A binder for this site on a LuxR-family regulatory protein from Streptomycetaceae has to cover a helical surface where aliphatic and aromatic side chains lie among amides, serines and acids. The chemical problem is to bury the nonpolar groups without stranding their polar neighbours away from water or a hydrogen-bonding partner. All structures and binding effects described here were predicted by computation, and none was measured experimentally.

The target sequence was: MRDADPSLLTAREREVLAALGDCLSNSVIAGRWHVAERTVKKHVAGVFTKLEISSRAQAAVIANYRKCIERCPSGH

The starting design, a minibinder of 69 residues, was: PSLREIREETRRADREIAHLASVILDLVEIAEENPGGEDSAKDVREGIELFLRMVRRLLDRVIRLVEAQ

Modelled complex:
Amino acid sequence: MRDADPSLLTAREREVLAALGDCLSNSVIAGRWHVAERTVKKHVAGVFTKLEISSRAQAAVIANYRKCIERCPSGH
Amino acid sequence: PSLREIREETRRADREIAHLASVILDLVEIAEENPGGEDSAKDVREGIELFLRMVRRLLDRVIRLVEAQ
């Protein structure tokens, strides 16, 4: 539980993690933010370093786990 | 904790686990769409391994309620 601590992530990195949880590609994320894809890659790399993971699959699992424990309105 | 609380938490854990399992299915489908990737099977395996750990954490919440009974 403690190794999935979102306080390590910047606001931008949290947004990237949420997008990875929706299985969005870097190009889709870049389009949404109106930024270059390389900027998204930089944030993805920061997320991987801080969460000590190596793959987008791991990031997607973490992101969706966080949604479960953050008490969304439907999960009350 | 009441038995009603345990039942409610079990149902919530069930929904949460089903959601995480659907993420694994999406990841498998993505890997199937890109079959030439040398690391695609490894990436899915790492995701499944982490998924199992997250399922355990979600169920631990229910187990602790039962143990507090």
């Amino acid at each position: 539980m403690r190794d999935a601590d979102p306080s390590l992530l910047t606001a931008r990195e949290r947004e990237v993690l949420a997008a990875l949880g929706d299985c969005l590609s870097n190009s889709v994320i870049a389009g949404r933010w109106h930024v270059a894809e390389r900027t998204v890659k930089k944030h993805v790399a920061g997320v991987f370093t801080k969460l000590e993971i190596s793959s987008r699959a791991q990031a997607a699992v973490i992101a969706n786990y966080r949604k479960c424990i953050e008490r969304c309105p439907s999960g009350h | 904790p009441s038995l009603r609380e345990i039942r409610e938490e079990t149902r919530r854990a069930d929904r949460e686990i089903a959601h995480l399992a659907s993420v694994i299915l999406d990841l498998v489908e993505i890997a199937e769409e890109n079959p030439g990737g040398e690391d695609s099977a490894k990436d899915v395996r790492e995701g499944i391994e982490l998924f199992l750990r997250m399922v355990r954490r979600l169920l631990d919440r229910v187990i602790r309620l039962v143990e507090a009974q």

Two binder helices formed the starting interface. Helix 1 ran from target C68 past N64 and A60 to C23, while helix 2 ran from target S54 and S55 past Q58 and V61 to Y65. Each variant was made from the best design so far and compared with it.

The substitution E46D, in helix 2, was predicted to be tolerated. Glutamate had hydrogen-bonded to target S54 and S55, whereas aspartate, one methylene shorter, kept only the contact with target Q58. Those hydrogen bonds therefore seemed to contribute little on balance, and the starting design was retained.

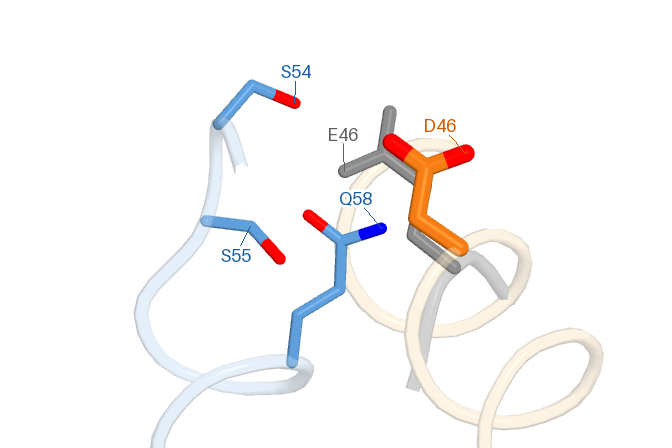
E46D beside target S54, S55 and Q58, with the old side chain in gray, the new one in orange and target residues in blue. Only one of the repeated predictions is pictured each time, with dashes for its possible hydrogen bonds; the text follows the consensus of the predictions, so the two can differ.

With R57Y, also in helix 2, predicted binding was weaker. Arginine had rested against target Y65, and the variant could not be placed reliably on the target. A rigid, neutral ring may have been a poor replacement for a flexible cation, although no modelled contacts were available to confirm this.

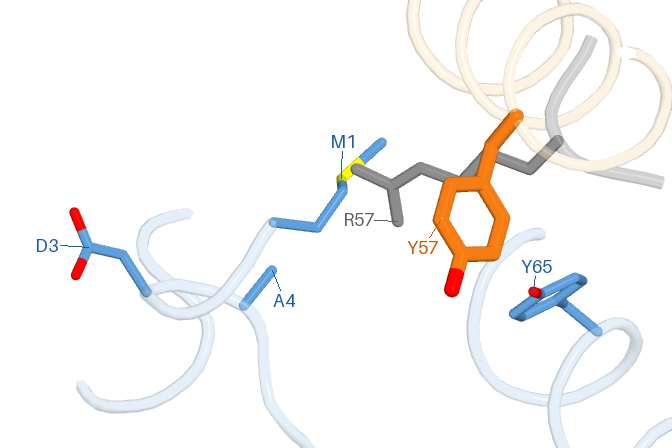
R57Y with target M1, D3, A4 and Y65.

D26S, in helix 1, gave a predicted loss. The aspartate had only grazed target C23, and the serine variant had no dependable bound arrangement. So marginal a starting contact did not explain the result.

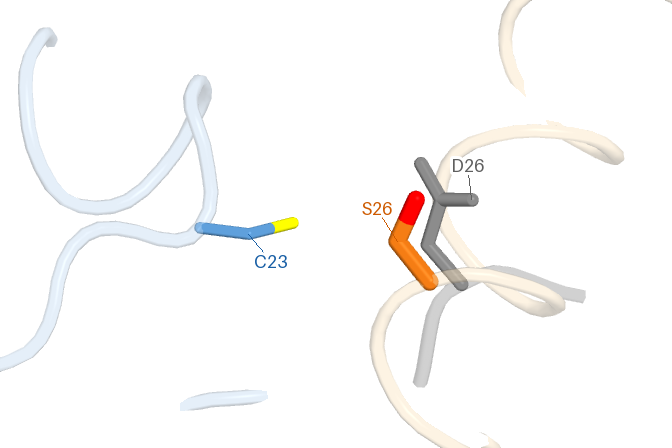
D26S with target C23.

The combination of R12K, D43E and E46R was predicted to destabilize the complex. Binder R12 had lacked a steady partner, but D43 had touched target S55, and E46 had hydrogen-bonded to that serine and target S54. The variant's binding geometry was uncertain. Reversing a charge beside the serines was one possible cause, inseparable here from the two conservative changes.

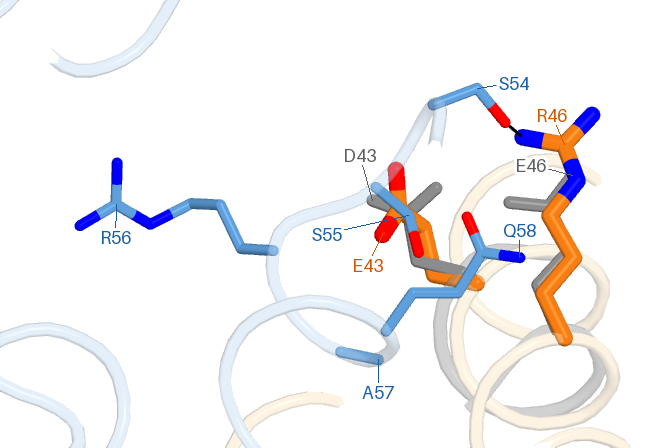
E46R and D43E with target S54, S55, R56, A57 and Q58.

Together, D43N, L50V and L58E produced a large predicted loss. In helix 2, D43 had met target S55, L50 had lain across target Q58, V61 and I62, and L58 had met target Y65. No convincing complex emerged. Shortening one leucine and replacing the other with an acid could both have eroded nonpolar packing, but neither change was examined alone.

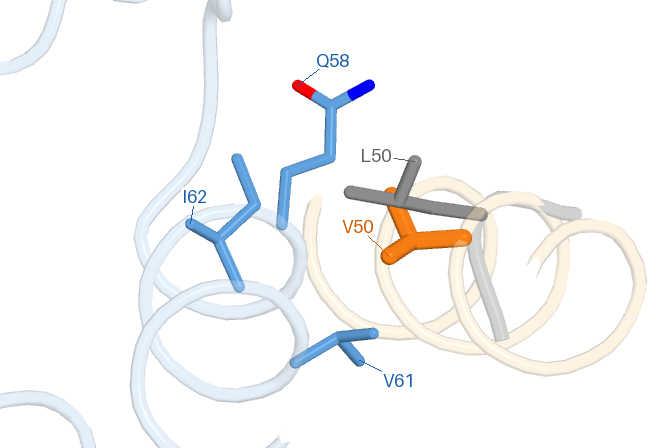
L50V, superimposed on the earlier design's pose, with target Q58, V61 and I62.

L58W alone was predicted to be severely damaging. The leucine had leaned on target Y65, and with tryptophan the binder's position was unresolved. Since both residues are hydrophobic, the likelier difficulty was the size and shape of the indole ring.

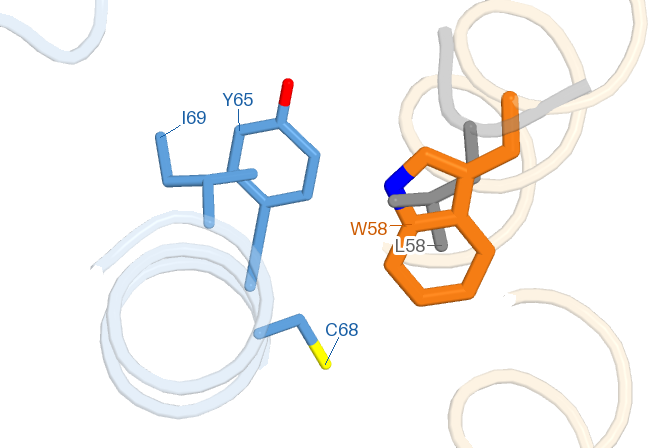
L58W, overlaid on the earlier design's pose, with target Y65, C68 and I69.

When V23L, M54F and R57W were combined, the modelled interaction became much weaker. Binder V23 had sat against target A60 and N64, while M54 and R57 had both contacted target Y65. All three replacements added bulk, so crowding was plausible, but without a trustworthy structure it could not be assigned to any one position.

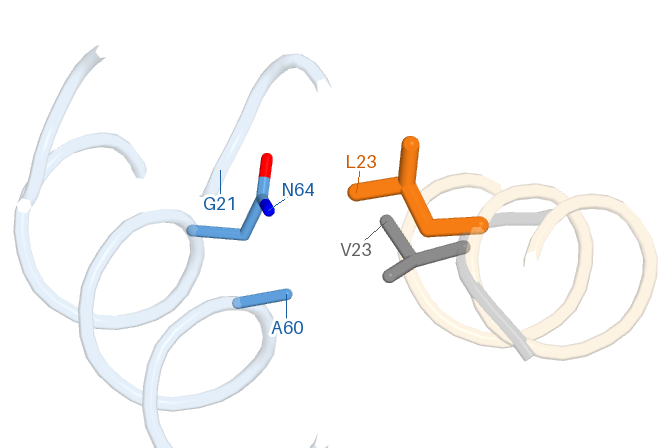
V23L with target G21, A60 and N64.

A variant carrying E46R, F51D and R57L was predicted to destabilize the complex greatly. It reversed the charge facing target S54 and S55, put a carboxylate where phenylalanine had covered target V61, and removed the cation beside target Y65. Its placement remained uncertain. Desolvating an acid against valine would be costly, although any of the three changes might have contributed.

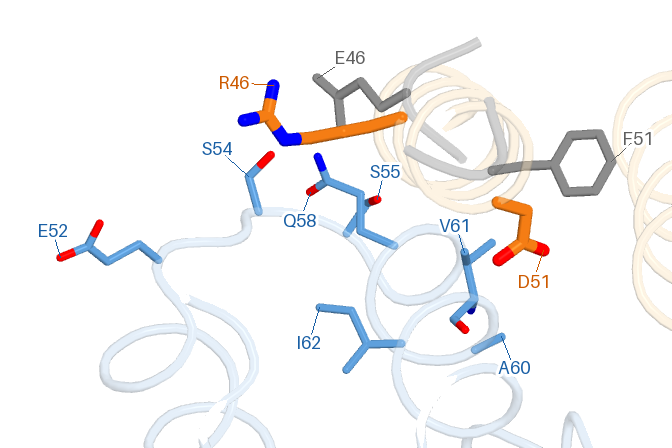
E46R and F51D, laid onto the earlier design's pose, with target residues including S54, S55, Q58 and V61.

D26R was predicted to stabilize the complex, and this variant became the best design so far. Where aspartate had scarcely reached target C23, arginine packed against it. Serine had also removed the negative charge, yet with a predicted loss, so the benefit probably came from arginine's long side chain or its positive charge near target D22.

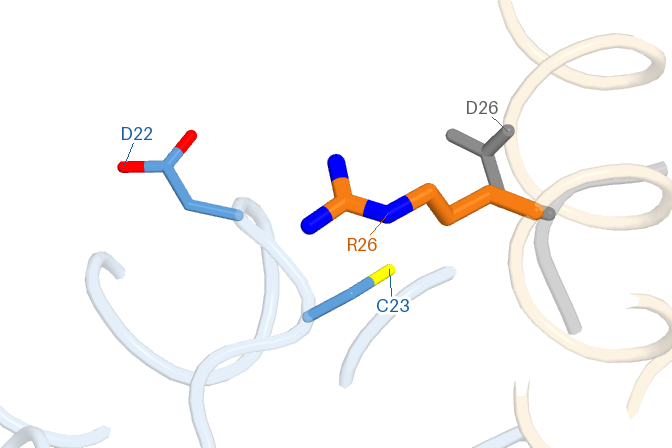
D26R with target D22 and C23.

On this new background, R12F in helix 1 weakened predicted binding. Arginine had brushed target C72 and G75, whereas phenylalanine lay against target C68, R71 and C72. The added contacts did not account for the loss, and showed that more packing need not mean a more favorable prediction.

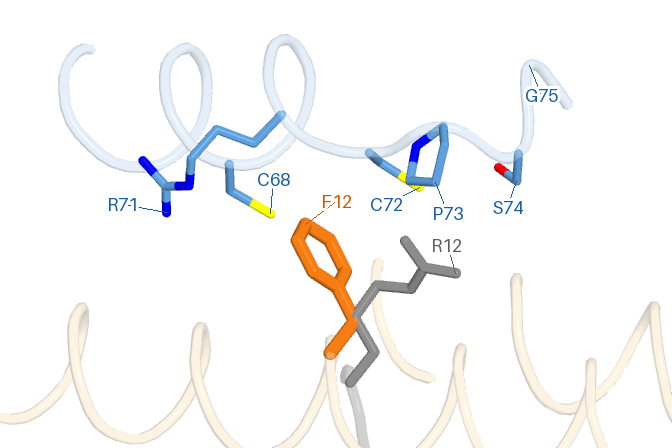
R12F with target C68 and the stretch from R71 to G75.

M54F, in helix 2, brought a predicted gain and was carried forward with D26R. Methionine had contacted only target Y65; phenylalanine kept that contact and also reached target D3, V61 and I62. The ring appeared to fill the largely nonpolar space between these residues more completely. Its presence in the earlier variant with V23L and R57W had thus been a poor guide to its individual effect.

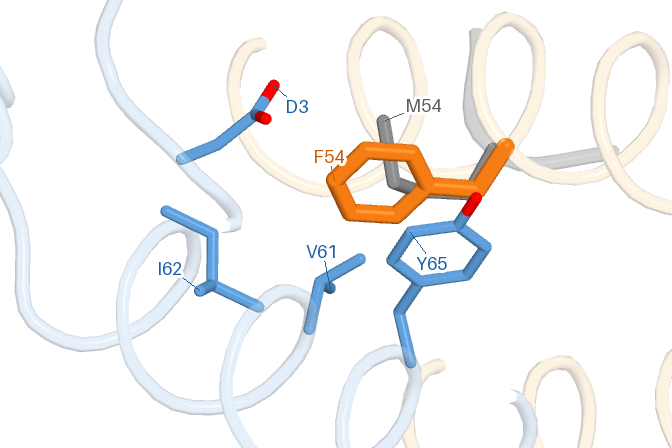
M54F with target D3, V61, I62 and Y65.

D14I left predicted binding essentially unchanged and was not retained. Neither side chain at this helix 1 position engaged the target consistently. Elsewhere, binder R26 acquired a hydrogen bond to the backbone of target D22, with no evident net benefit.

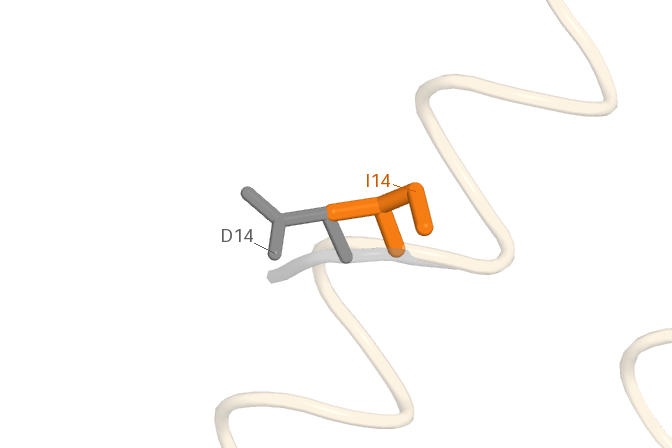
D14I, with no target residue near enough to be drawn.

E16L, H19M and R57E were jointly predicted to be highly damaging. Binder L16 still touched target C68, but M19 lay against target N64 without histidine's hydrogen bond. In the best design so far, R57 formed a salt bridge with target D3; E57 lost this and hydrogen-bonded to target Y65. Binder L50 and F54 also lost contact with target M1 and D3, respectively, while F51 gained contact with target V61. Repulsion between the acids may have displaced the target's N-terminus, though the missing histidine bond could also have mattered.

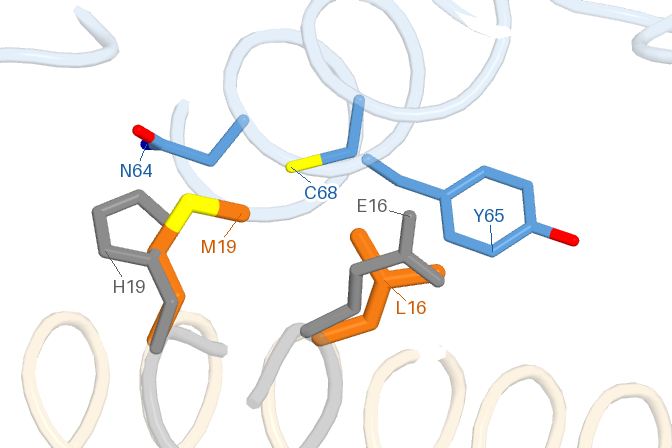
H19M and E16L with target N64, Y65 and C68.

The modelled interaction became weaker with R57H. Histidine made no salt bridge to target D3 and only skimmed target Y65, and binder F54 lost its contact with target D3 too. Being shorter than arginine and mostly uncharged, histidine was probably unable to hold that acid in place.

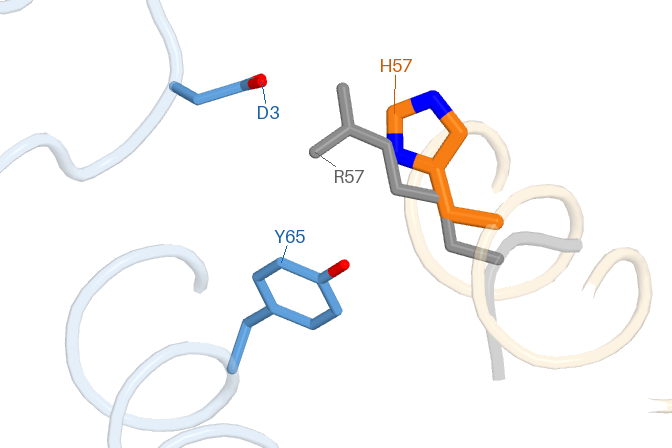
R57H with target D3 and Y65.

E16F, in helix 1, resulted in a predicted loss. Glutamate had met only target C68, while the ring extended to target N64 and Y65 as well. However, binder L20 shifted from target Y65 to V61, and V23 lost target A60 and N64. Although L27 and F51 picked up target C23 and V61, respectively, the ring seemed to make its contacts at the expense of its neighbours' fit.

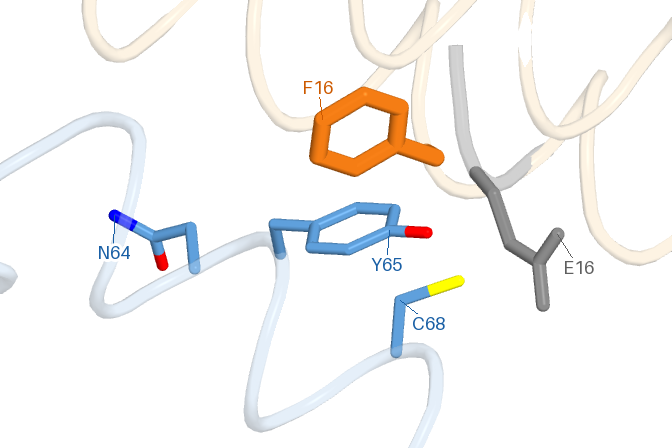
E16F with target N64, Y65 and C68.

One helical turn along, L20F made predicted binding much weaker. Leucine had fitted against target N64 and Y65, and no reliable complex was obtained with phenylalanine. The space there may have been too confined for a broad, rigid ring.

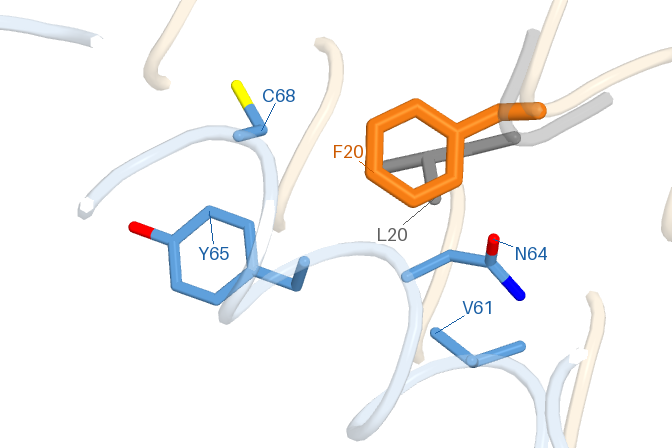
L20F with target V61, N64, Y65 and C68.

Combining L20Q, E46K and R57I led to a large predicted loss. The substitutions introduced a polar amide beside target N64 and Y65, reversed the charge that had hydrogen-bonded to target S54, and removed the salt-bridge partner of target D3. Each was a plausible liability, but the bound geometry was undetermined and their effects could not be separated.

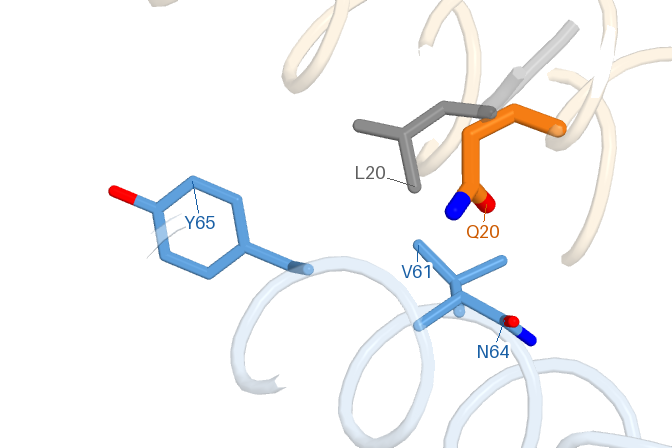
L20Q with target V61, N64 and Y65.

R57K was predicted to be tolerated, and arginine stayed in the best design so far. Lysine preserved the salt bridge with target D3 while giving up the contact with target Y65. Set beside the tyrosine and histidine results, this suggested that a positive charge on a long, flexible chain mattered more here than packing against the target's ring.

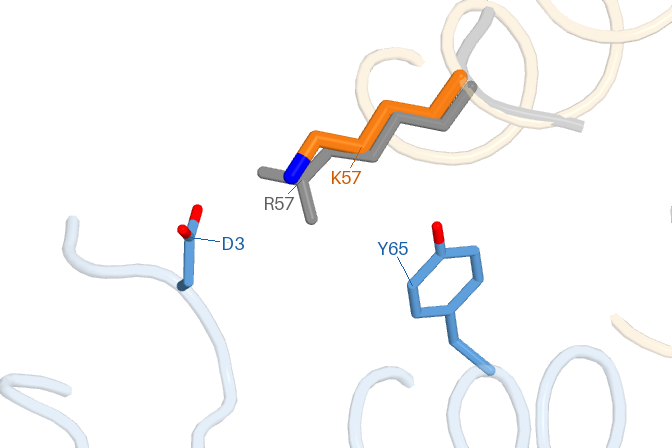
R57K with target D3 and Y65.

Introduced together, R12F, D14I and E16T were predicted to be advantageous, and all three were kept. Arginine had only just reached target R71, whereas F12 settled against target C68, I69 and C72. Binder T16 maintained the contact with target C68, which H19 now shared, and I14 had no steady partner. R57 lost its contact with target Y65. Alone, R12F had been damaging in the predictions, before M54F was present, and D14I had been neutral. The smaller threonine may have let the ring sit differently, but E16T was never isolated, so the gain belonged to the combination.

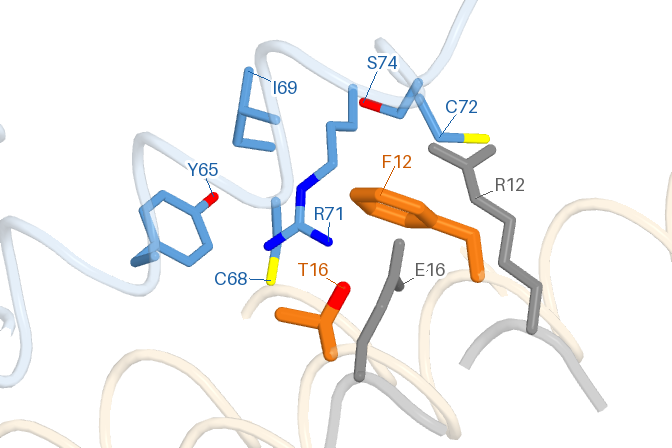
R12F and E16T with target Y65, C68, I69, R71, C72 and S74.

The best design overall carried R12F, D14I, E16T, D26R and M54F. Its predicted binding was much stronger than that of the starting design, and its interface was modelled with confidence.

Its sequence was: PSLREIREETRFAIRTIAHLASVILRLVEIAEENPGGEDSAKDVREGIELFLRFVRRLLDRVIRLVEAQ

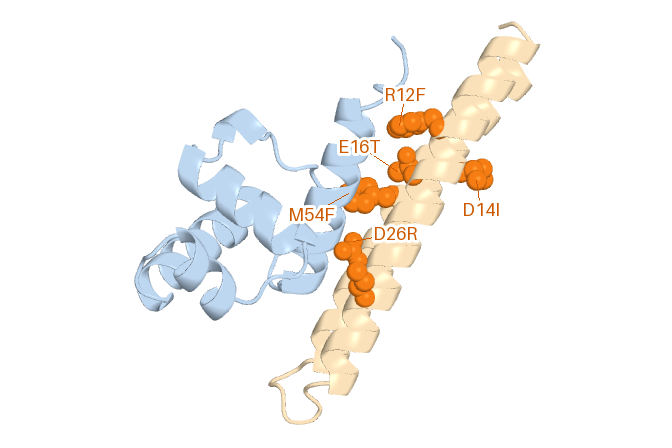
The whole final complex, with the target in pale blue, the binder in pale orange and side chains that differ from the start as orange spheres.

For this target, the predictions favored a closely fitted nonpolar centre with long cationic side chains at its edges. On binder helix 2, L50 and an aromatic F54 covered target V61 and I62, L58 met target Y65, and arginine or lysine at position 57 paired with target D3. On helix 1, the aliphatic L20, V23, L27 and I30 followed the surface from target Y65 to C23, H19 hydrogen-bonded to target N64, and arginine at position 26 reached target C23. Phenylalanine at position 12 was favored only in the design that also held T16, I14 and F54. Either acid served at position 46, beside target Q58.

The predictions disfavored larger aromatic rings in place of binder L20 and L58, phenylalanine at position 16, serine at position 26, and tyrosine or histidine at position 57. Cations at position 46 and acidic or polar replacements for L20, F51 or L58 also accompanied predicted losses, although that evidence came only from combined substitutions.